Changing an antibody interface against MsrB

The target was bacterial peptide methionine sulfoxide reductase MsrB.

Target sequence: MREPTGSYNRPSDEELKKRLTARQYDVMCNNGTEAPYSSEYWDSDAEGIYVNAVTGEPLFTSYDKFSSGCGWPSFSKPIDEASIREKNDTSHGMVRTEVRSTGGDFHLGHVFTDGPEERGGLRYCINGAAIRFIPREDIEVEGYSYLLPYLKSREREAENKK

Starting antibody Fv: VH: EVQLVESGGGLVKPGGSLKLSCAASGFDFSKYSMSWVRQSPEKRLEWVATIDVYIQEIYYPDSVKGRFTISRDNAKNTLYLQMSSLRSDDTAIYYCTRNGRDGRGMEYWGQGTILTVSS VL: DIVVTQSPKFMSTSAGDRVSITCKARQDIKSMINWYQQKPGQSPKLLIYRASNRHTGVPDRFTGSGSGTDFTLTISSVQSEDVADYFCQQVFGATQTFGAGTKLELK

In silico complex, binder last:
Amino acid sequence: MREPTGSYNRPSDEELKKRLTARQYDVMCNNGTEAPYSSEYWDSDAEGIYVNAVTGEPLFTSYDKFSSGCGWPSFSKPIDEASIREKNDTSHGMVRTEVRSTGGDFHLGHVFTDGPEERGGLRYCINGAAIRFIPREDIEVEGYSYLLPYLKSREREAENKK
Amino acid sequence: EVQLVESGGGLVKPGGSLKLSCAASGFDFSKYSMSWVRQSPEKRLEWVATIDVYIQEIYYPDSVKGRFTISRDNAKNTLYLQMSSLRSDDTAIYYCTRNGRDGRGMEYWGQGTILTVSS
Amino acid sequence: DIVVTQSPKFMSTSAGDRVSITCKARQDIKSMINWYQQKPGQSPKLLIYRASNRHTGVPDRFTGSGSGTDFTLTISSVQSEDVADYFCQQVFGATQTFGAGTKLELK
Repeated sequence: MREPTGSYNRPSDEELKKRLTARQYDVMCNNGTEAPYSSEYWDSDAEGIYVNAVTGEPLFTSYDKFSSGCGWPSFSKPIDEASIREKNDTSHGMVRTEVRSTGGDFHLGHVFTDGPEERGGLRYCINGAAIRFIPREDIEVEGYSYLLPYLKSREREAENKK
Repeated sequence: EVQLVESGGGLVKPGGSLKLSCAASGFDFSKYSMSWVRQSPEKRLEWVATIDVYIQEIYYPDSVKGRFTISRDNAKNTLYLQMSSLRSDDTAIYYCTRNGRDGRGMEYWGQGTILTVSS
Repeated sequence: DIVVTQSPKFMSTSAGDRVSITCKARQDIKSMINWYQQKPGQSPKLLIYRASNRHTGVPDRFTGSGSGTDFTLTISSVQSEDVADYFCQQVFGATQTFGAGTKLELK
């Protein structure tokens, strides 16, 4: 079980500019929205987890990812609701619910209530630039072994619905 | 059956304004992103506006940004295009389209309504 | 806006011939290109989506190919009902762009 104390802190802005691409920085630090279909993840069905691109905080699994008809990665729920912070967003003359990481307070995207009812009715629409994919086979070497019981449970659940 | 019926086209002088409508039926209008696409007398197609349902964004090309406004009324199953500061190169057939999922483009098109901008 | 260049502008061919229409994007758009057919007096109809997928009801003689910047629509055996204008459309990102079109005629 990975419980690193203070592991999900926000680095200095200087370090962020050095580590992140211009696109990642604009999304995560300046609340930008990447162009639709430009993410490497929007249509991916690869098995694994998606972590915060800066901190490595686990955010979503592939088993909660679904095709929503849009050009961004979409998830029905996070791994842990405590990792996500919601905030009202009134930009563009509309009220939306912004999703930020609790660790480091980075912009991730938005959550909507039009998700599949059988999955809980929520749709987390996430900028691919805010996340990094860790393939199922790399979970242990990347330090996420504590999630394996959860992932194996989700794998069995997905197989039973086939 | 999916049906899209445009209306409101006509003759307008340069600098004028006009509002187009598109009546939609045969599907749950509120669940779909919608677009306007125009076709010039030379048969060129140009996308002019999209109203997205997935992240609730509105998109325009530079050629019409600031002059055209797309909107919808889900209670009336109607898509609109408000056009202002019209120029002669806005003369076209204007099509209402329903966008497909996942970048599939325009799966359904109306018959179009004609706008002519001439002095 | 992402410019796409479509060629040829005109094509005159015989029934049964194989024809190809190309669309070239100025930047990598992955497979985010669609193809439309517009018969005389009609609205455009979707033929191919995301470079290579036939839309429902589109005959097998229509094939889309390519990725990145170079895309091709191929008609393997032209029929008389294929007389039309053909357009490509890029849908990569927030803006969309159509090619200038190709008019296909029979001799």

All structures and outcomes here were computational predictions, and none was confirmed by experiment.

The first mutant combined H:Q56L, L:M32I and L:A94W (H: and L: mark the sequentially numbered heavy and light chains; target residues have no prefix). H:Q56 had rested against M94 and F112, and L:M32 against Y37 and W42, while L:A94 had grazed A35 and P36. The mutant outperformed the start in silico and became the incumbent. H:L56 kept the same greasy partners, L:I32 kept only Y37, and L:W94 spread along the loop from T33 to P36, though H:I55 lost C125. Better hydrophobic matching and broader loop coverage probably contributed.

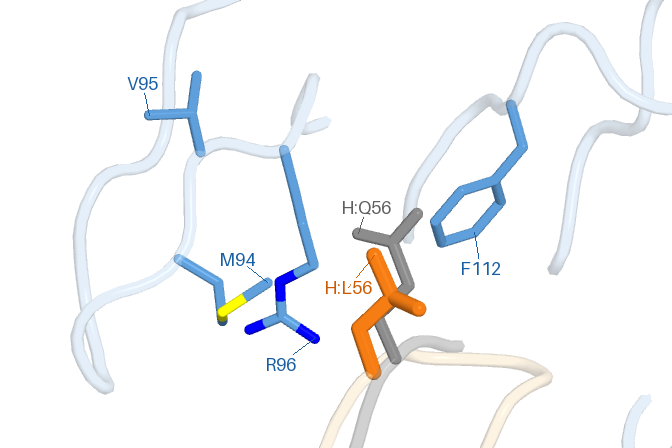
H:Q56L is shown with M94, V95, R96 and F112, the old side chain in gray, the new in orange and target residues in blue. Throughout, dashed lines are the polar contacts of just the one model drawn; the text goes by what most predictions agree on, which may be fewer bonds.

Next came H:L56D, H:D102T and L:R50Q. H:L56 had contacted M94 and F112, H:D102 had met W42 and G69 and shared a backbone hydrogen bond with the latter, and L:R50 had brushed W42. This mutant greatly underperformed the incumbent in silico. No reliable complex emerged, but putting a charge beside methionine and phenylalanine was a plausible cost.

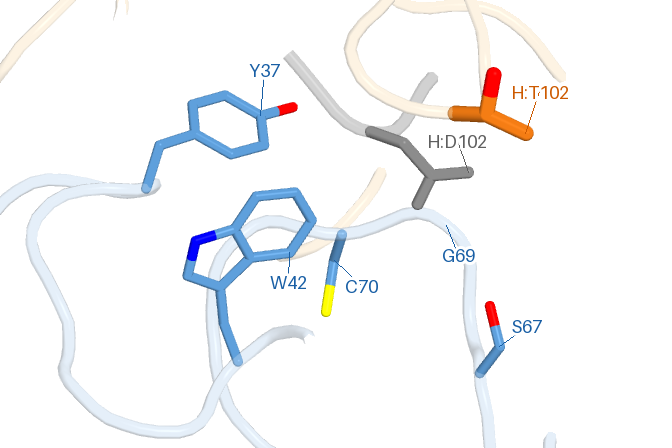
H:D102T is overlaid on the incumbent's pose near Y37, W42 and G69.

Another mutant carried H:N99H, L:F92Y and L:W94Y. H:N99 had lacked a consistent partner, L:F92 had touched Y37 and S38, and L:W94 had covered T33 to P36. In silico, it underperformed by a wide margin. Its placement was uncertain, so a poorer fit of the more polar ring at L:94 remained a guess.

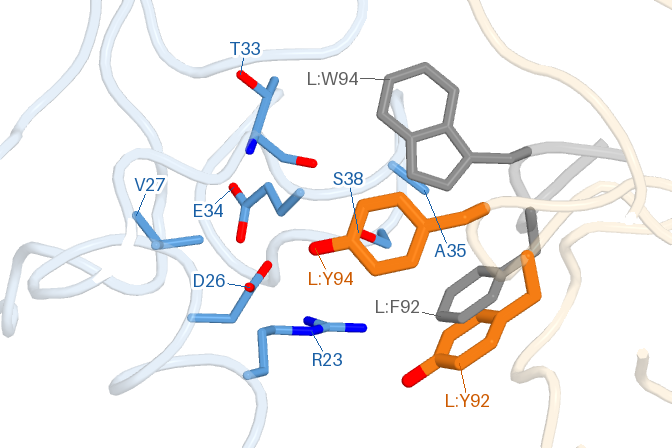
L:W94Y and L:F92Y appear with R23, T33, E34, A35 and S38.

H:Y54E, H:I55V and L:V91Y followed. H:Y54 had lain against G69 and C70, hydrogen bonding to the G69 backbone and, through its own backbone, to R123. H:I55 had touched W72 and made a backbone hydrogen bond to R96, while L:V91 had skimmed P36 and Y37. The combination underperformed severely in silico and could not be placed reliably. Losing an aromatic ring and trimming its neighbor may have removed useful nonpolar surface.

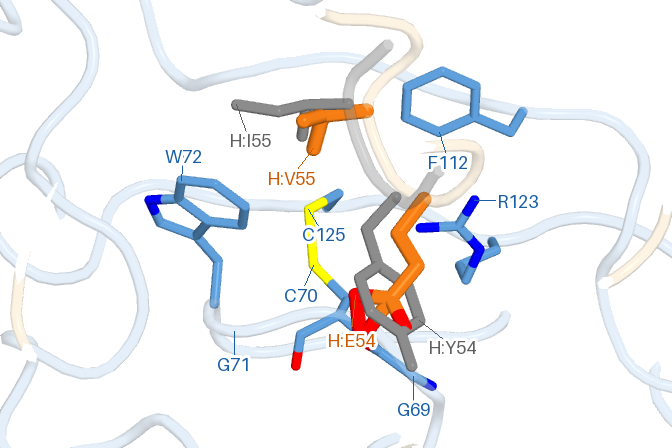
H:Y54E and H:I55V are drawn with G69, C70, W72 and F112.

H:Y54S, H:I55G and H:L56I changed a heavy-chain stretch whose side chains had covered G69, C70, W72, M94 and F112. The incumbent far outperformed this mutant in silico. There was no trustworthy structure to inspect, but serine and glycine probably left space unfilled, and glycine may have loosened the loop.

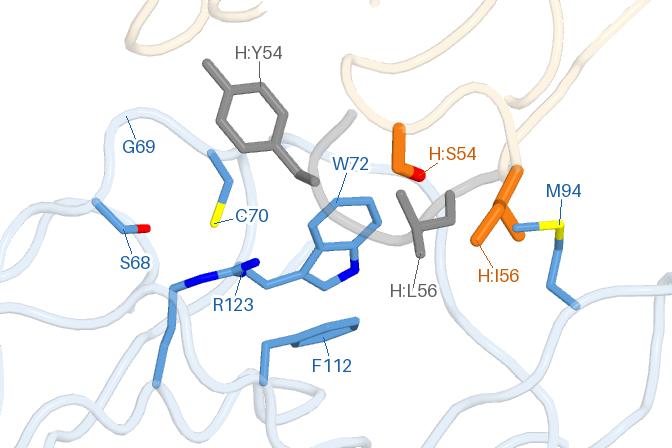
H:Y54S and H:L56I are overlaid on the incumbent's pose near G69, C70, M94 and F112.

H:G103R and L:I32Q changed two neighbors of Y37. H:G103 had hydrogen bonded to it through the backbone, and L:I32 had rested against it. In silico, the pair underperformed badly, and its position on the target was unresolved. Arginine may have crowded a spot suited to glycine, or glutamine may have been a poorer partner for the tyrosine ring.

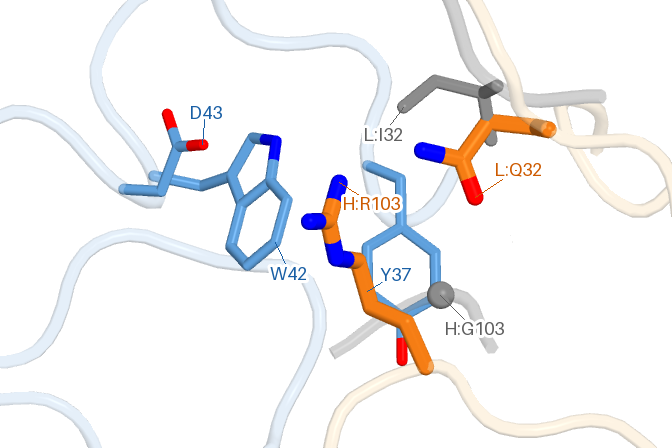
H:G103R and L:I32Q appear with Y37, W42 and D43.

The next set was H:Y54I, H:D102Y and L:V91A. Both H:Y54 and H:D102 had hydrogen bonded to G69, and L:V91 had sat at the fringe of P36 and Y37. The mutant underperformed heavily in silico, with no dependable arrangement of the partners. Disturbing both neighbors of G69 was one possible cause.

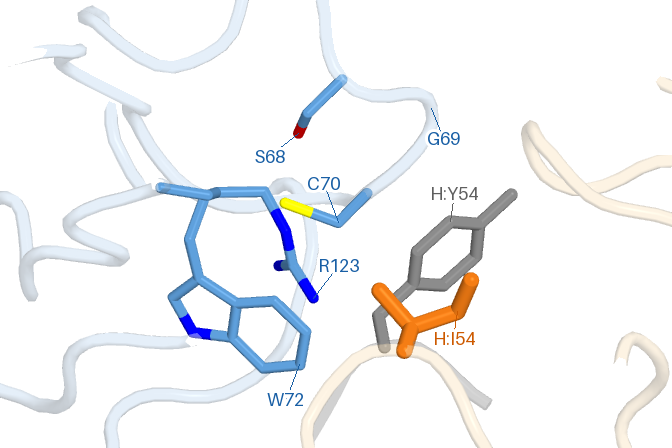
H:Y54I is shown among S68, G69, C70, W72 and R123.

H:Y54F, H:R101D and L:F92Y were then tried together. H:Y54 had covered G69 and C70, H:R101 had leaned on G69, and L:F92 on Y37 and S38. Outperforming the incumbent in silico, this mutant replaced it. All three positions kept their packing partners, though H:F54 gave up the hydrogen bond to G69. The ring therefore seemed more important than its hydroxyl, but the contacts did not explain the gain.

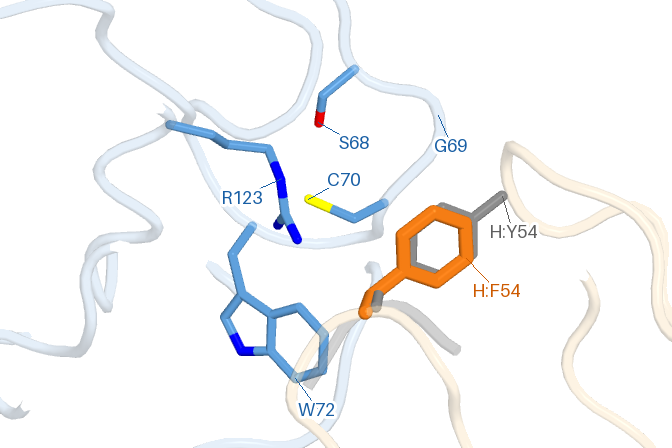
H:Y54F appears beside S68, G69, C70, W72 and R123.

On that background came H:D101I, L:V91I and L:W94I. H:D101 had touched G69, L:V91 had just reached P36 and Y37, and L:W94 had spanned T33 to P36. The mutant roughly matched the incumbent in silico and was not kept. H:I101 still met G69, L:I91 settled against Y37, and H:I55 regained C125. However, L:I94 retained only A35, and packing was lost between H:E57 and R96, H:D102 and G69, and L:Y92 and Y37. Gains elsewhere may have offset the missing tryptophan.

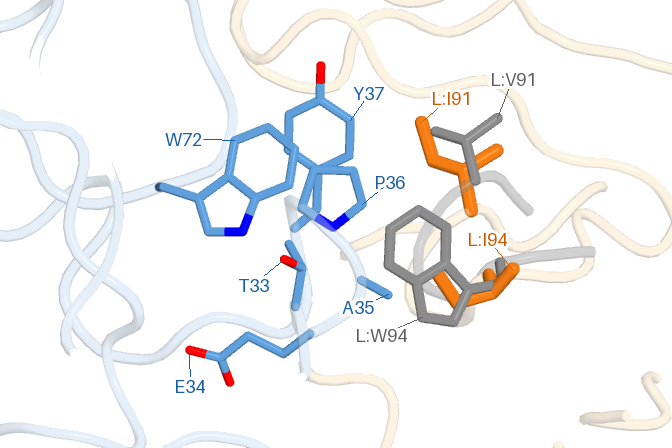
L:W94I and L:V91I are drawn with T33 through Y37 and W72.

H:D101R was then paired with L:G93V. H:D101 had lain against G69, and L:G93 had grazed A35. The pair outperformed the incumbent by a large margin in silico and was carried forward. The restored arginine hydrogen bonded to the S68 backbone, while L:V93 lightly touched R23 and A35. Elsewhere, H:D52 gained W72, H:I55 reached T33, and H:E57 hydrogen bonded to T33. H:D102 stopped packing against G69, and H:G103 and L:I32 lost their Y37 contacts. Arginine had only packed against G69 in earlier designs, so the benefit may have come from a wider resettling of the interface.

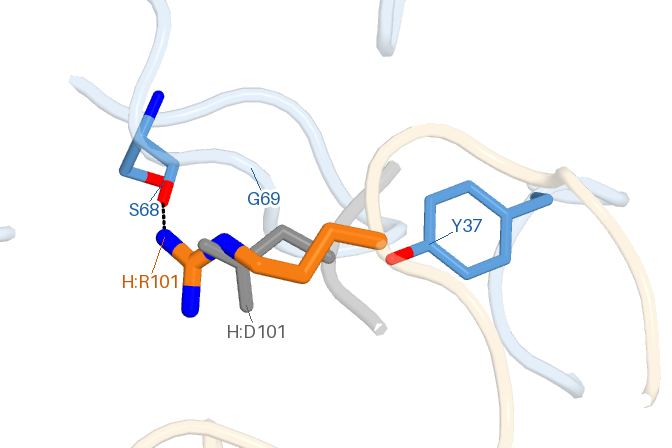
H:D101R is shown with Y37, S68 and G69.

The following mutant had H:I55W and H:E57L. H:I55 had nestled among T33, W72, F112 and C125, while H:E57 had touched H92, hydrogen bonded to T33 and formed a salt bridge with R96. The mutant underperformed sharply in silico and gave no credible complex. Tryptophan was perhaps too bulky, and leucine could supply neither polar interaction.

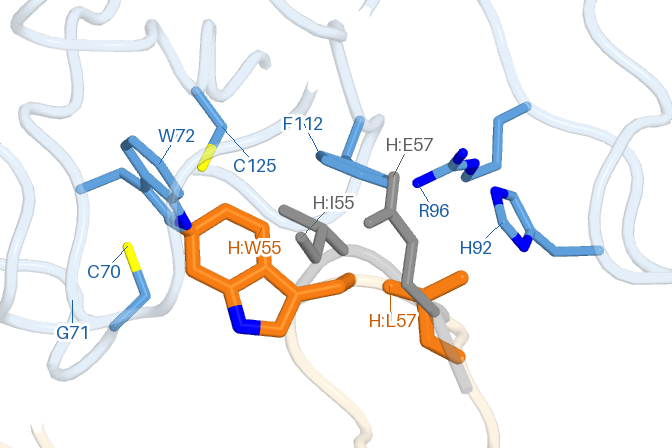
H:I55W and H:E57L appear with W72, H92, R96, F112 and C125.

H:I58T, H:R101F and L:W94L came next. The H:I58 backbone had hydrogen bonded to H92, and H:R101 to the S68 backbone. L:W94 had covered E34, A35, P36 and W72 while hydrogen bonding to the backbones of T33 and E34. In silico, the incumbent greatly outperformed this mutant. H:T58 kept its bond, but H:F101 only skimmed Y37 and G69, and L:L94 retained just the packing against E34 and A35. H:Y59 also lost H92, and H:D102 its backbone bond to G69. The missing hydrogen bonds and thinner packing probably added up.

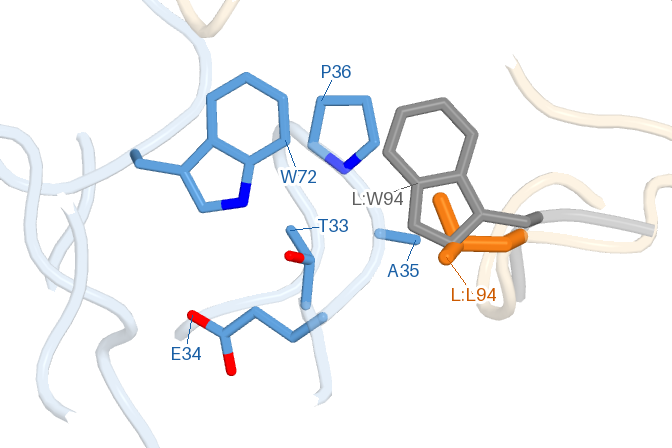
L:W94L is drawn with T33, E34, A35, P36 and W72.

Another combination was H:F54Y, L:Y92F and L:W94D. H:F54 had covered G69 and C70, L:Y92 had met R23 and S38 with packing and backbone hydrogen bonds, and L:W94 had lain along the T33 to P36 loop. The mutant underperformed steeply in silico and could not be positioned with confidence. Since the first two changes restored residues tolerated earlier, aspartate near E34 was the likeliest culprit, though it was not tested alone.

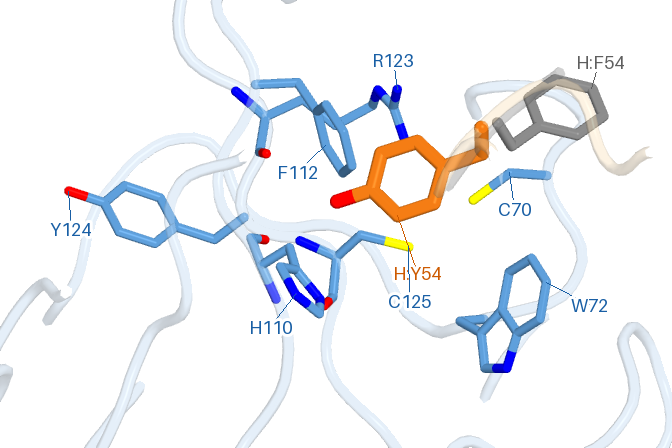
H:F54Y is overlaid on the incumbent's pose near C70, W72, F112 and R123.

L:S31N and L:I32M were then combined with L:W94D. L:S31 had made no lasting contact, L:I32 had touched S38, and L:W94 had bridged the same loop and W72. This mutant underperformed by a large margin in silico. L:N31 found no steady partner and L:M32 reached both Y37 and S38, but L:D94 merely brushed T33 to P36, and H:Y59 lost H92. The sparse loop contact again suggested that a small, charged side chain was a poor substitute for tryptophan.

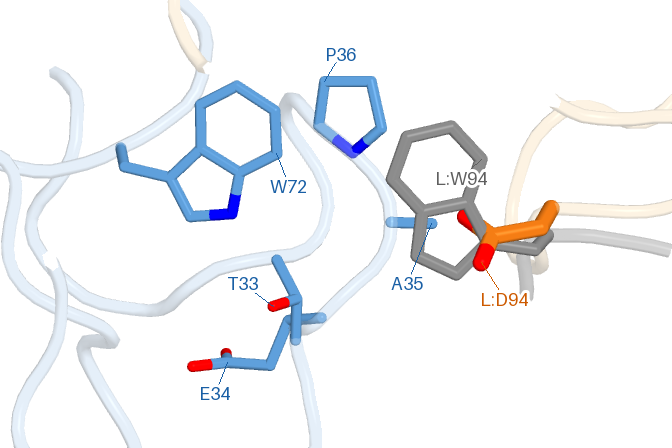
L:W94D appears with T33, E34, A35, P36 and W72.

The best design overall was the incumbent produced by H:D101R and L:G93V. It far outperformed the start in silico, with a confidently predicted interface, and differed from it by H:Y54F, H:Q56L, L:M32I, L:F92Y, L:G93V and L:A94W.

Final antibody Fv: VH: EVQLVESGGGLVKPGGSLKLSCAASGFDFSKYSMSWVRQSPEKRLEWVATIDVFILEIYYPDSVKGRFTISRDNAKNTLYLQMSSLRSDDTAIYYCTRNGRDGRGMEYWGQGTILTVSS VL: DIVVTQSPKFMSTSAGDRVSITCKARQDIKSIINWYQQKPGQSPKLLIYRASNRHTGVPDRFTGSGSGTDFTLTISSVQSEDVADYFCQQVYVWTQTFGAGTKLELK

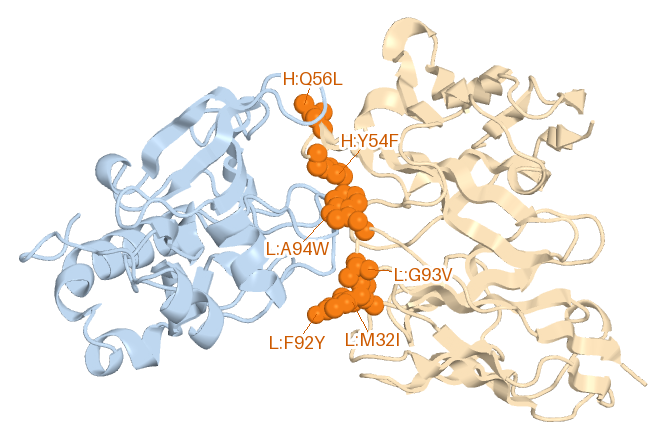
The final complex is shown with the target in pale blue, the binder in pale orange and the side chains that differ from the start as orange spheres.

Because changes always came in groups, the preferences at single positions were inferences. The predictions favored an interface built on the second heavy-chain binding loop: an aromatic ring at H:54 over G69 and C70, isoleucine at H:55 among W72, F112 and C125, leucine at H:56 against M94 and F112, and glutamate at H:57 for R96 and T33. They also favored H:R101 and H:D102 hydrogen bonding to the backbones of S68 and G69, with glycine at H:103. On the light chain, they preferred tryptophan at L:94 along T33 to P36, beside L:V93 and L:Y92, although isoleucine at L:94 was tolerated in one combination. They disfavored mutants that removed the ring at H:54, shrank or enlarged H:55, gave up the H:57 salt bridge, replaced H:D102 or H:G103, or put aspartate at H:56 or L:94.